A phenylalanine sits where a helix gives way to a short, proline-containing loop in the DNA primase/helicase Gp4 N-terminal Bacteriophage T7-like domain-containing protein of Escherichia coli. That ring, the loop and the nearby helices formed the site for an antibody Fv. All structures and binding effects described here came from computation, and none was measured in an experiment.

Target sequence: MHTKTNTTHARSYILAVVKAAEGQWPLILPRLVIDVPPVGQGGPCPACGGDDRFTFDDKEGRGTFICRKCPDETDAYYQAGDGLELVRRVASVRFGSPVSTYQAARLVGNVLGIVEATPTQGAI

Starting Fv: VH: EVQLVESGGGLVQPGGSLRLSCAASGFTISEHEMNWVRQAPGKGLEWVSYISQNRRKIYYADSVKGRFTISRDNAKNSLYLQMNSLRAEDTAVYYCARDVFDEYTNQPFGHWGQGTLVTVSS VL: DIQLTQSPSSLSASVGDRVTITCQASQDVGFFLNWYQQKPGKAPKLLIYDENLRHTGVPSRFSGSGSGTDFTFTISSLQPEDIATYYCQQNYSYHHRTFGGGTKVEIK

This is the structural model for those sequences.
Amino acid sequence: MHTKTNTTHARSYILAVVKAAEGQWPLILPRLVIDVPPVGQGGPCPACGGDDRFTFDDKEGRGTFICRKCPDETDAYYQAGDGLELVRRVASVRFGSPVSTYQAARLVGNVLGIVEATPTQGAI
Amino acid sequence: EVQLVESGGGLVQPGGSLRLSCAASGFTISEHEMNWVRQAPGKGLEWVSYISQNRRKIYYADSVKGRFTISRDNAKNSLYLQMNSLRAEDTAVYYCARDVFDEYTNQPFGHWGQGTLVTVSS
Amino acid sequence: DIQLTQSPSSLSASVGDRVTITCQASQDVGFFLNWYQQKPGKAPKLLIYDENLRHTGVPSRFSGSGSGTDFTFTISSLQPEDIATYYCQQNYSYHHRTFGGGTKVEIK
Repeated sequence: MHTKTNTTHARSYILAVVKAAEGQWPLILPRLVIDVPPVGQGGPCPACGGDDRFTFDDKEGRGTFICRKCPDETDAYYQAGDGLELVRRVASVRFGSPVSTYQAARLVGNVLGIVEATPTQGAI
Repeated sequence: EVQLVESGGGLVQPGGSLRLSCAASGFTISEHEMNWVRQAPGKGLEWVSYISQNRRKIYYADSVKGRFTISRDNAKNSLYLQMNSLRAEDTAVYYCARDVFDEYTNQPFGHWGQGTLVTVSS
Repeated sequence: DIQLTQSPSSLSASVGDRVTITCQASQDVGFFLNWYQQKPGKAPKLLIYDENLRHTGVPSRFSGSGSGTDFTFTISSLQPEDIATYYCQQNYSYHHRTFGGGTKVEIK
């Protein structure tokens, strides 16, 4: 038996949050207690705490980052992504268990005031 | 069909040891976060232990830390709980439970076995 | 550890009644709070996850609300098959997952 989530609703919400977050990542991240170095400067990784392995460059206002030596749940050490992925990674470390992209979007959406509508149950 | 079947429960004296098994079918156990949860007779649910997919994160409730060890055997598609230094308060039905997780959902304890009873009594 | 306090510990209600169960966390857990139903003699099953999301197949009479430290689980119109014990559970803890003490629901 497998439980399935209505992926259309979840995908639409994620996209709305990502779009609303464009240009806002320097304001969003502190509200989630995620400390990044100034744009373009290296510094400690907010997920793993490693020194001088992390750069937040916020390309095109997307909240982009690189961490060159930060393990994840799959033991990959080179990590890069947009602001939403950064939130997901930091939250996963803090909670001690995996955080989904949808959960990360809900964290960001709460900061932005984007209310999650009560989802309907769906079939796939 | 996803199934979890616990076994290895029984009567044991205080201070004794017991190993519980949870046989998984319908999915590959090494691809999922797994848990043990217990319920003393007539009482509520108590989370006992967690093991992450890559085994790098293993957590225990304070009440069992140092006495219980969670592990799994990927070749046998099975989860284990080694219980040492058992006490009367460890008497419970023990469930194994799988988290349901993907990009869009995170449902802790989304699938449960039917449990195995451990009785610790002199 | 994050302690979860459920209220009430038990209740009796009539078919069709609105039933409300509360769960209070000892610290802020955001929206990372779940609700489980356990019928007598059976394993628990998930009803509500992440505060207010219904698990697939769960009737719309079951709902969750709240955030932070104060959460509410509601059965809008109690049915005979809803006789069970209900548990809240937090998934915010960096090290642990904890359950509330449970609320036993019976039909008058």

Antibody residues are marked HC (heavy chain) or LC (light chain) and numbered sequentially along each chain. Unmarked residues, such as that phenylalanine, F95, belong to the target. Each design was built on the template, the best sequence up to that point.

## Design 1: HC 103 and LC 31

Changing E to D at HC position 103 and F to L at LC position 31 was predicted to weaken binding severely. HC E103, in CDR-H3, had formed backbone hydrogen bonds with T101 and Y102, while LC F31, in CDR-L1, had rested against Q103, R106 and L107. The variant could not be placed reliably on the target, so neither change could be singled out. The starting Fv remained the template.

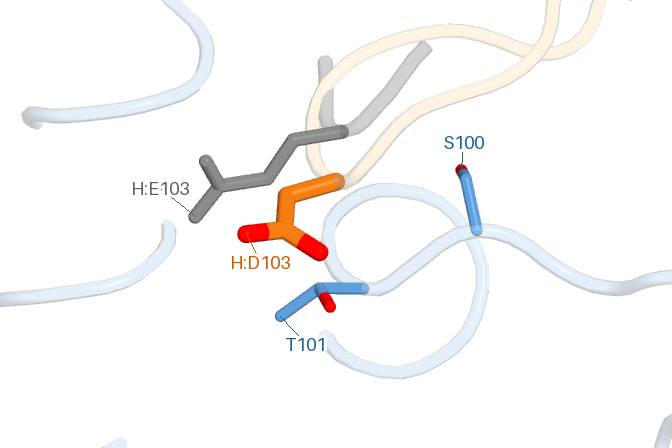
E to D at HC position 103 near S100 and T101, with the old side chain gray, the new one orange and target residues blue. The close-ups each come from a single predicted structure, whose polar contacts are dashed; a bond that most other predictions lack is treated as absent in the text.

## Design 2: HC 53 and HC 106

Q to K at HC position 53, together with N to A at HC position 106, came out ahead in the prediction and became the template. Neither residue at HC 53 kept a lasting hold on the target. HC N106 had hydrogen-bonded to Q103 and the P98 backbone, whereas alanine only grazed Q103. The contacts did not explain the gain, though those hydrogen bonds were evidently dispensable.

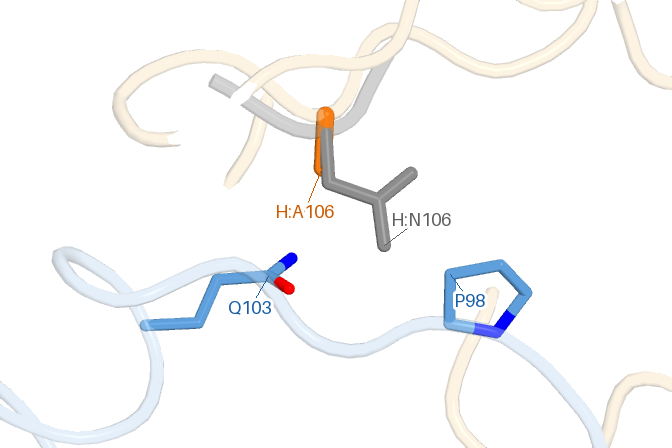
N to A at HC position 106, beside P98 and Q103.

## Design 3: LC 52 and LC 54

Two CDR-L2 changes, N to F at LC position 52 and R to L at LC position 54, were expected to enhance affinity, and both were carried forward. The template's asparagine had only brushed the target, but phenylalanine lay against R106, E116, T118 and P119. Leucine traded the arginine's contacts with Q121 for contact with H2 and kept the backbone hydrogen bond to N6. LC L53 also settled against N6, and LC Y94 against F95. A broad ring covering proline and the hydrocarbon parts of charged side chains plausibly contributed.

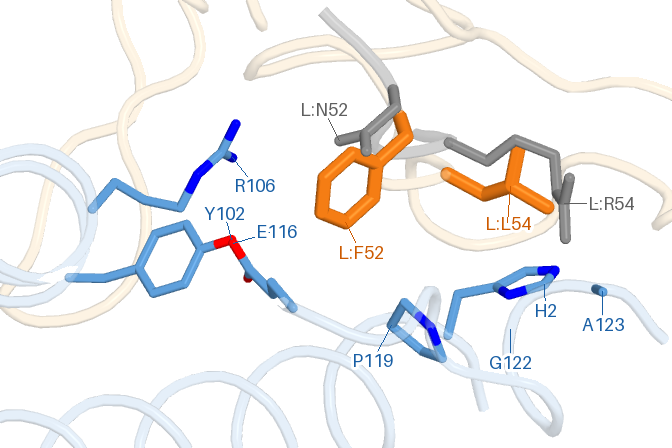
N to F at LC position 52 and R to L at LC position 54, with target residues including H2, R106, E116 and P119.

## Design 4: HC 102 and LC 31

The combination of D to R at HC position 102 and F to V at LC position 31 was computed to be unfavorable and was dropped. HC 102 skimmed S100 with either charge. Valine still met Q103 and R106 but no longer reached L107, which suggested it was too short for this patch. LC D50 gained contact with Y102, while HC E103 lost its backbone bond to that residue.

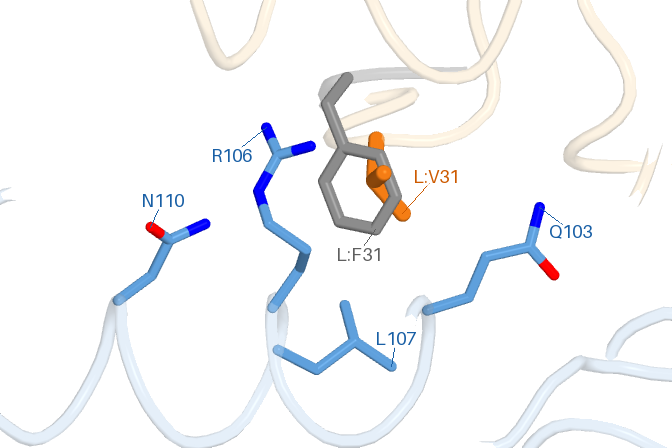
F to V at LC position 31, facing Q103, R106, L107 and N110.

## Design 5: HC 33 and LC 94

E to D at HC position 33 and Y to G at LC position 94 were together predicted to strengthen binding, giving a new template. The shorter acid in CDR-H1 largely withdrew from P98. In CDR-L3, the tyrosine's contact with F95 gave way to a hydrogen bond between the two backbones, and LC N91 gained a bond to S97. Glycine, small and flexible, may have let the loop approach more closely.

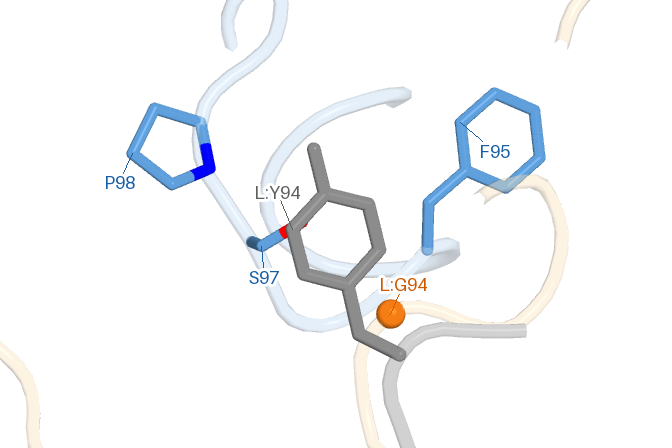
Y to G at LC position 94, next to F95, S97 and P98.

## Design 6: LC 54 and LC 92

With L to S at LC position 54 and Y to M at LC position 92, predicted affinity was essentially unchanged, and the template stayed. Serine bonded to N6 through its backbone, as leucine and arginine had. Methionine, also large and hydrophobic, took over the tyrosine's contact with F95. The bonds from HC R56 to D72 and from LC N91 to S97 disappeared at no apparent net cost.

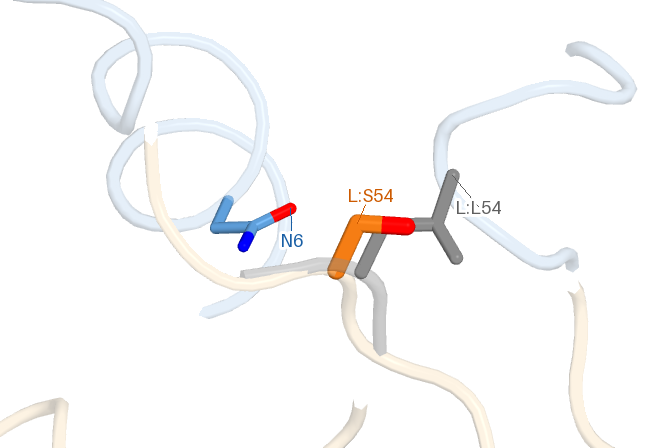
L to S at LC position 54, shown with N6.

## Design 7: LC 53 and LC 97

L to P at LC position 53, paired with R to S at LC position 97, fell far behind in the prediction and was discarded. The leucine had nestled among N6, Y102 and P119, while the arginine had been at the fringe of S97. No dependable bound arrangement emerged. Proline may have distorted CDR-L2, although a structural role for the arginine could not be excluded.

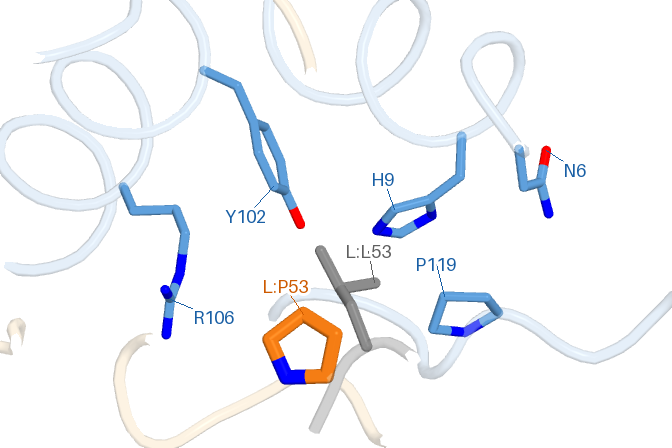
L to P at LC position 53, amid N6, H9, Y102, R106 and P119.

## Design 8: HC 105 and LC 94

Changing T to L at HC position 105 and G back to Y at LC position 94 was expected to reduce affinity, so neither was kept. Leucine added only glancing contacts with N6 and T7. The restored tyrosine found no stable partner, and both the backbone bond to F95 and the LC N91 bond to S97 were lost. This fitted the idea that CDR-L3 sat better without bulk here.

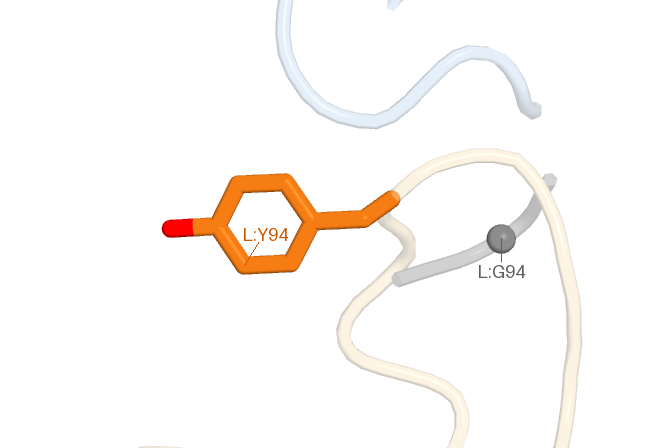
G to Y at LC position 94, with the earlier binder overlaid on the new pose and no target residue near enough to draw.

## Design 9: HC 101 and LC 52

F to A at HC position 101 and F back to N at LC position 52 were computed to be unfavorable, leaving the template in place. HC F101 had covered P98, V99 and S100, and alanine lost that contact. Asparagine merely skirted R106 and T118, and LC L53 came away from N6 and P119. Lost packing was the likely cause, though the share of each ring was unclear.

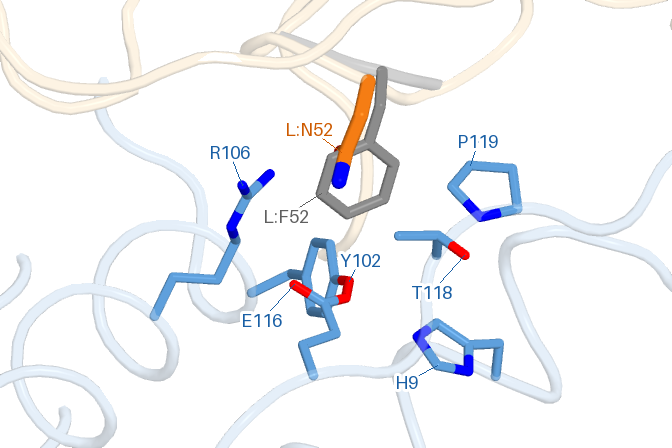
F to N at LC position 52, with target residues including R106, E116, T118 and P119.

## Design 10: HC 56 and LC 49

R to K at HC position 56, along with Y to N at LC position 49, came out level in the prediction and was not adopted. In CDR-H2, lysine replaced the arginine's bond to the D72 backbone with a salt bridge to D75. The framework tyrosine's hydrogen bond to N6 vanished, and LC D50 and LC N91 also lost contacts. Either these mattered little or the salt bridge offset them.

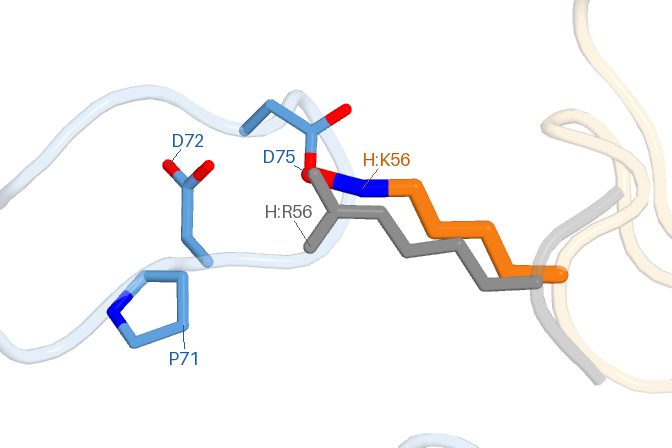
R to K at HC position 56, near P71, D72 and D75.

## Design 11: HC 56 and HC 103

Pairing R to K at HC position 56 with E to P at HC position 103 had no clear effect on predicted binding, and the template was retained. This time lysine made no persistent contact. Proline gave up the glutamate's packing against T101 but preserved the backbone bonds with T101 and Y102. The position therefore seemed to work through its main chain, which left the role of aspartate in design 1 unexplained.

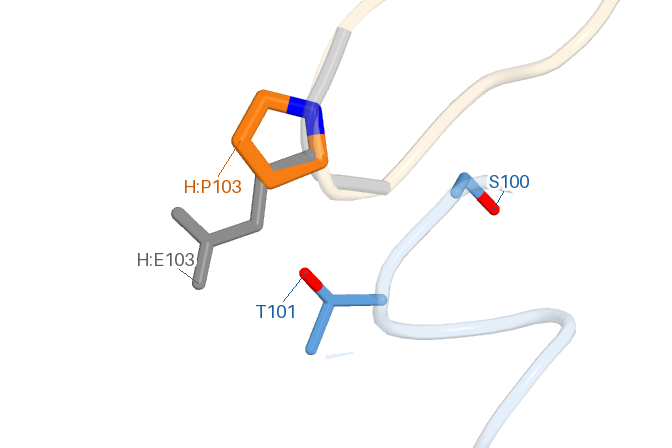
E to P at HC position 103, alongside S100 and T101.

## Design 12: LC 53 and LC 92

L to D at LC position 53 and Y to N at LC position 92 were predicted to weaken binding and were set aside. Asparagine still lay against F95. Aspartate, however, made only faint contact with Y102, R106 and P119, and the bonds from LC Y49 and LC L54 to N6 were lost. A charged group probably suited the leucine's niche poorly, despite small contact gains by HC Y50 and LC F52.

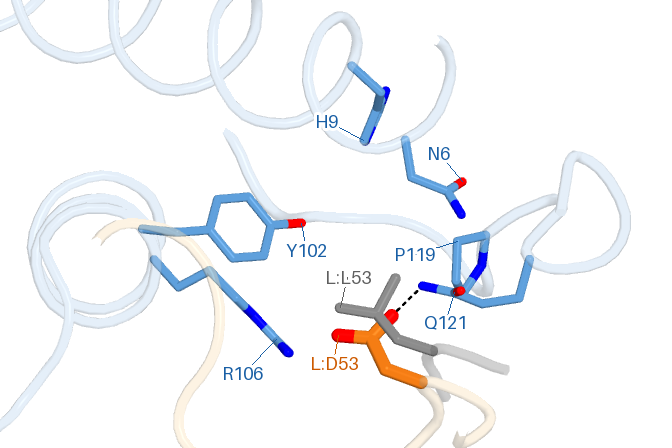
L to D at LC position 53, with target residues including N6, Y102, R106 and P119.

## Design 13: HC 54 and HC 101

The design with N to S at HC position 54 and F to P at HC position 101 came out behind in the prediction and went no further. Serine gained a hydrogen bond to E73, and HC R56 paired with D75. Proline lost the ring's hold on P98, V99 and S100, while backbone bonding to the target shifted from HC E103 to HC Y104. The new polar contacts apparently did not make up for the disturbance in CDR-H3.

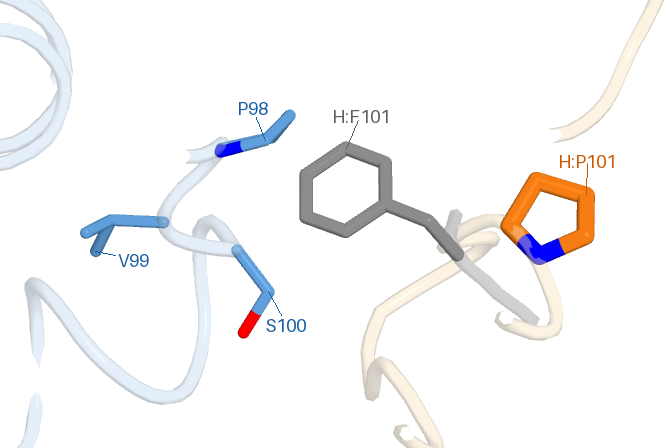
F to P at HC position 101, opposite P98, V99 and S100.

## Design 14: HC 50 and LC 91

Reduced affinity was expected from Y to R at HC position 50 with N to F at LC position 91, so the template stood. Arginine hydrogen-bonded to the G96 backbone, where tyrosine had lightly touched S97 and P98, but HC Y59 lost its packing against G96. Phenylalanine could not make the asparagine's bond to S97. Designs 6 and 10 had tolerated losing that bond, so poor fit of the new side chains seemed a likelier explanation.

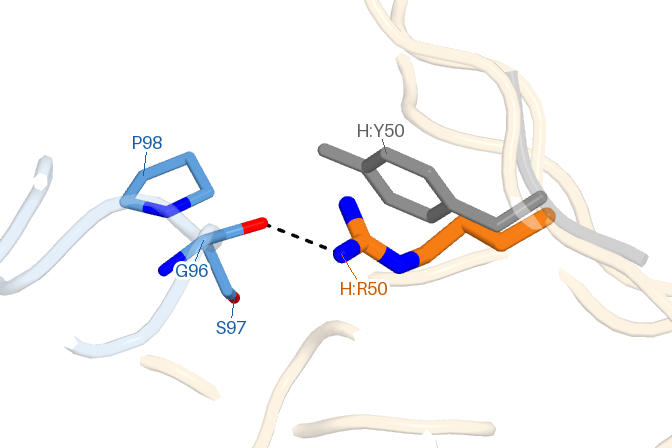
Y to R at HC position 50, close to G96, S97 and P98.

## Design 15: HC 101 and LC 53

F to Y at HC position 101 and L to G at LC position 53 were computed to be unfavorable and were not retained. Tyrosine kept P98 but lost V99 and S100, perhaps because its hydroxyl shifted the ring. Glycine left the niche among N6, Y102 and P119 empty. LC F32 also lost contact with Q103, and LC Y49 with N6, suggesting a more general loosening.

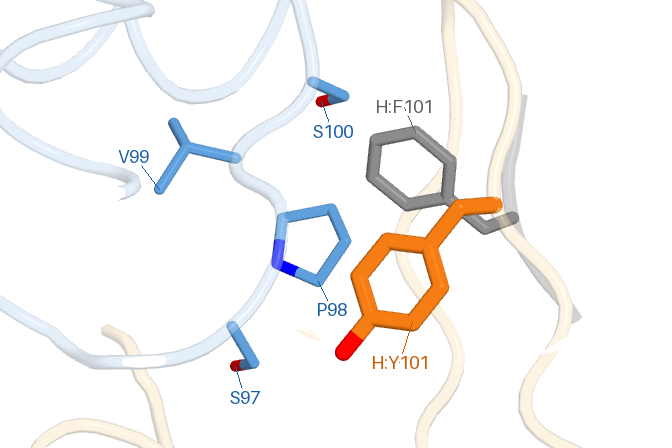
F to Y at HC position 101, with S97, P98, V99 and S100.

## The final design and what the target favors

Design 5 was the best overall, with a confidently modelled interface and predicted binding far stronger than at the start. It carried HC D33, K53 and A106, and LC F52, L54 and G94.

Final Fv: VH: EVQLVESGGGLVQPGGSLRLSCAASGFTISEHDMNWVRQAPGKGLEWVSYISKNRRKIYYADSVKGRFTISRDNAKNSLYLQMNSLRAEDTAVYYCARDVFDEYTAQPFGHWGQGTLVTVSS VL: DIQLTQSPSSLSASVGDRVTITCQASQDVGFFLNWYQQKPGKAPKLLIYDEFLLHTGVPSRFSGSGSGTDFTFTISSLQPEDIATYYCQQNYSGHHRTFGGGTKVEIK

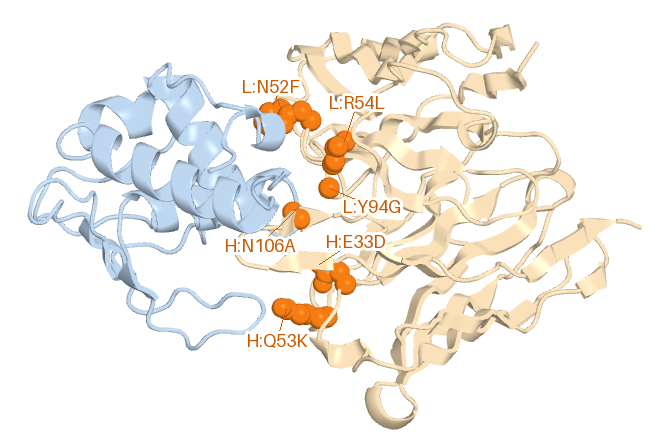
The whole final complex, with the target pale blue, the Fv pale orange and side chains that differ from the start as orange spheres.

The predictions favored hydrophobic side chains at several points: HC F101 over P98 to S100, LC F31 against Q103, R106 and L107, LC F52 between R106 and P119, and LC L53 beside N6 and Y102. Every design that replaced one of these fell behind, though always with a second change present. Around F95, they favored glycine at LC 94 for a backbone bond and accepted tyrosine or methionine at LC 92.

Other interface residues were never varied, so their preferences remained untested. These included HC Y104 against the helix around R11, HC Y59 at G96, LC F32 at F95 and L107, and LC D50 and E51 at Q103 and R106. HC 103 and LC 54 bonded through their backbones and tolerated some side-chain changes, as did HC 56 and LC 49.

The predictions argued against shrinking the hydrophobic anchors, putting charge or proline at LC 53, restoring bulk at LC 94, or giving up close packing for an extra polar contact.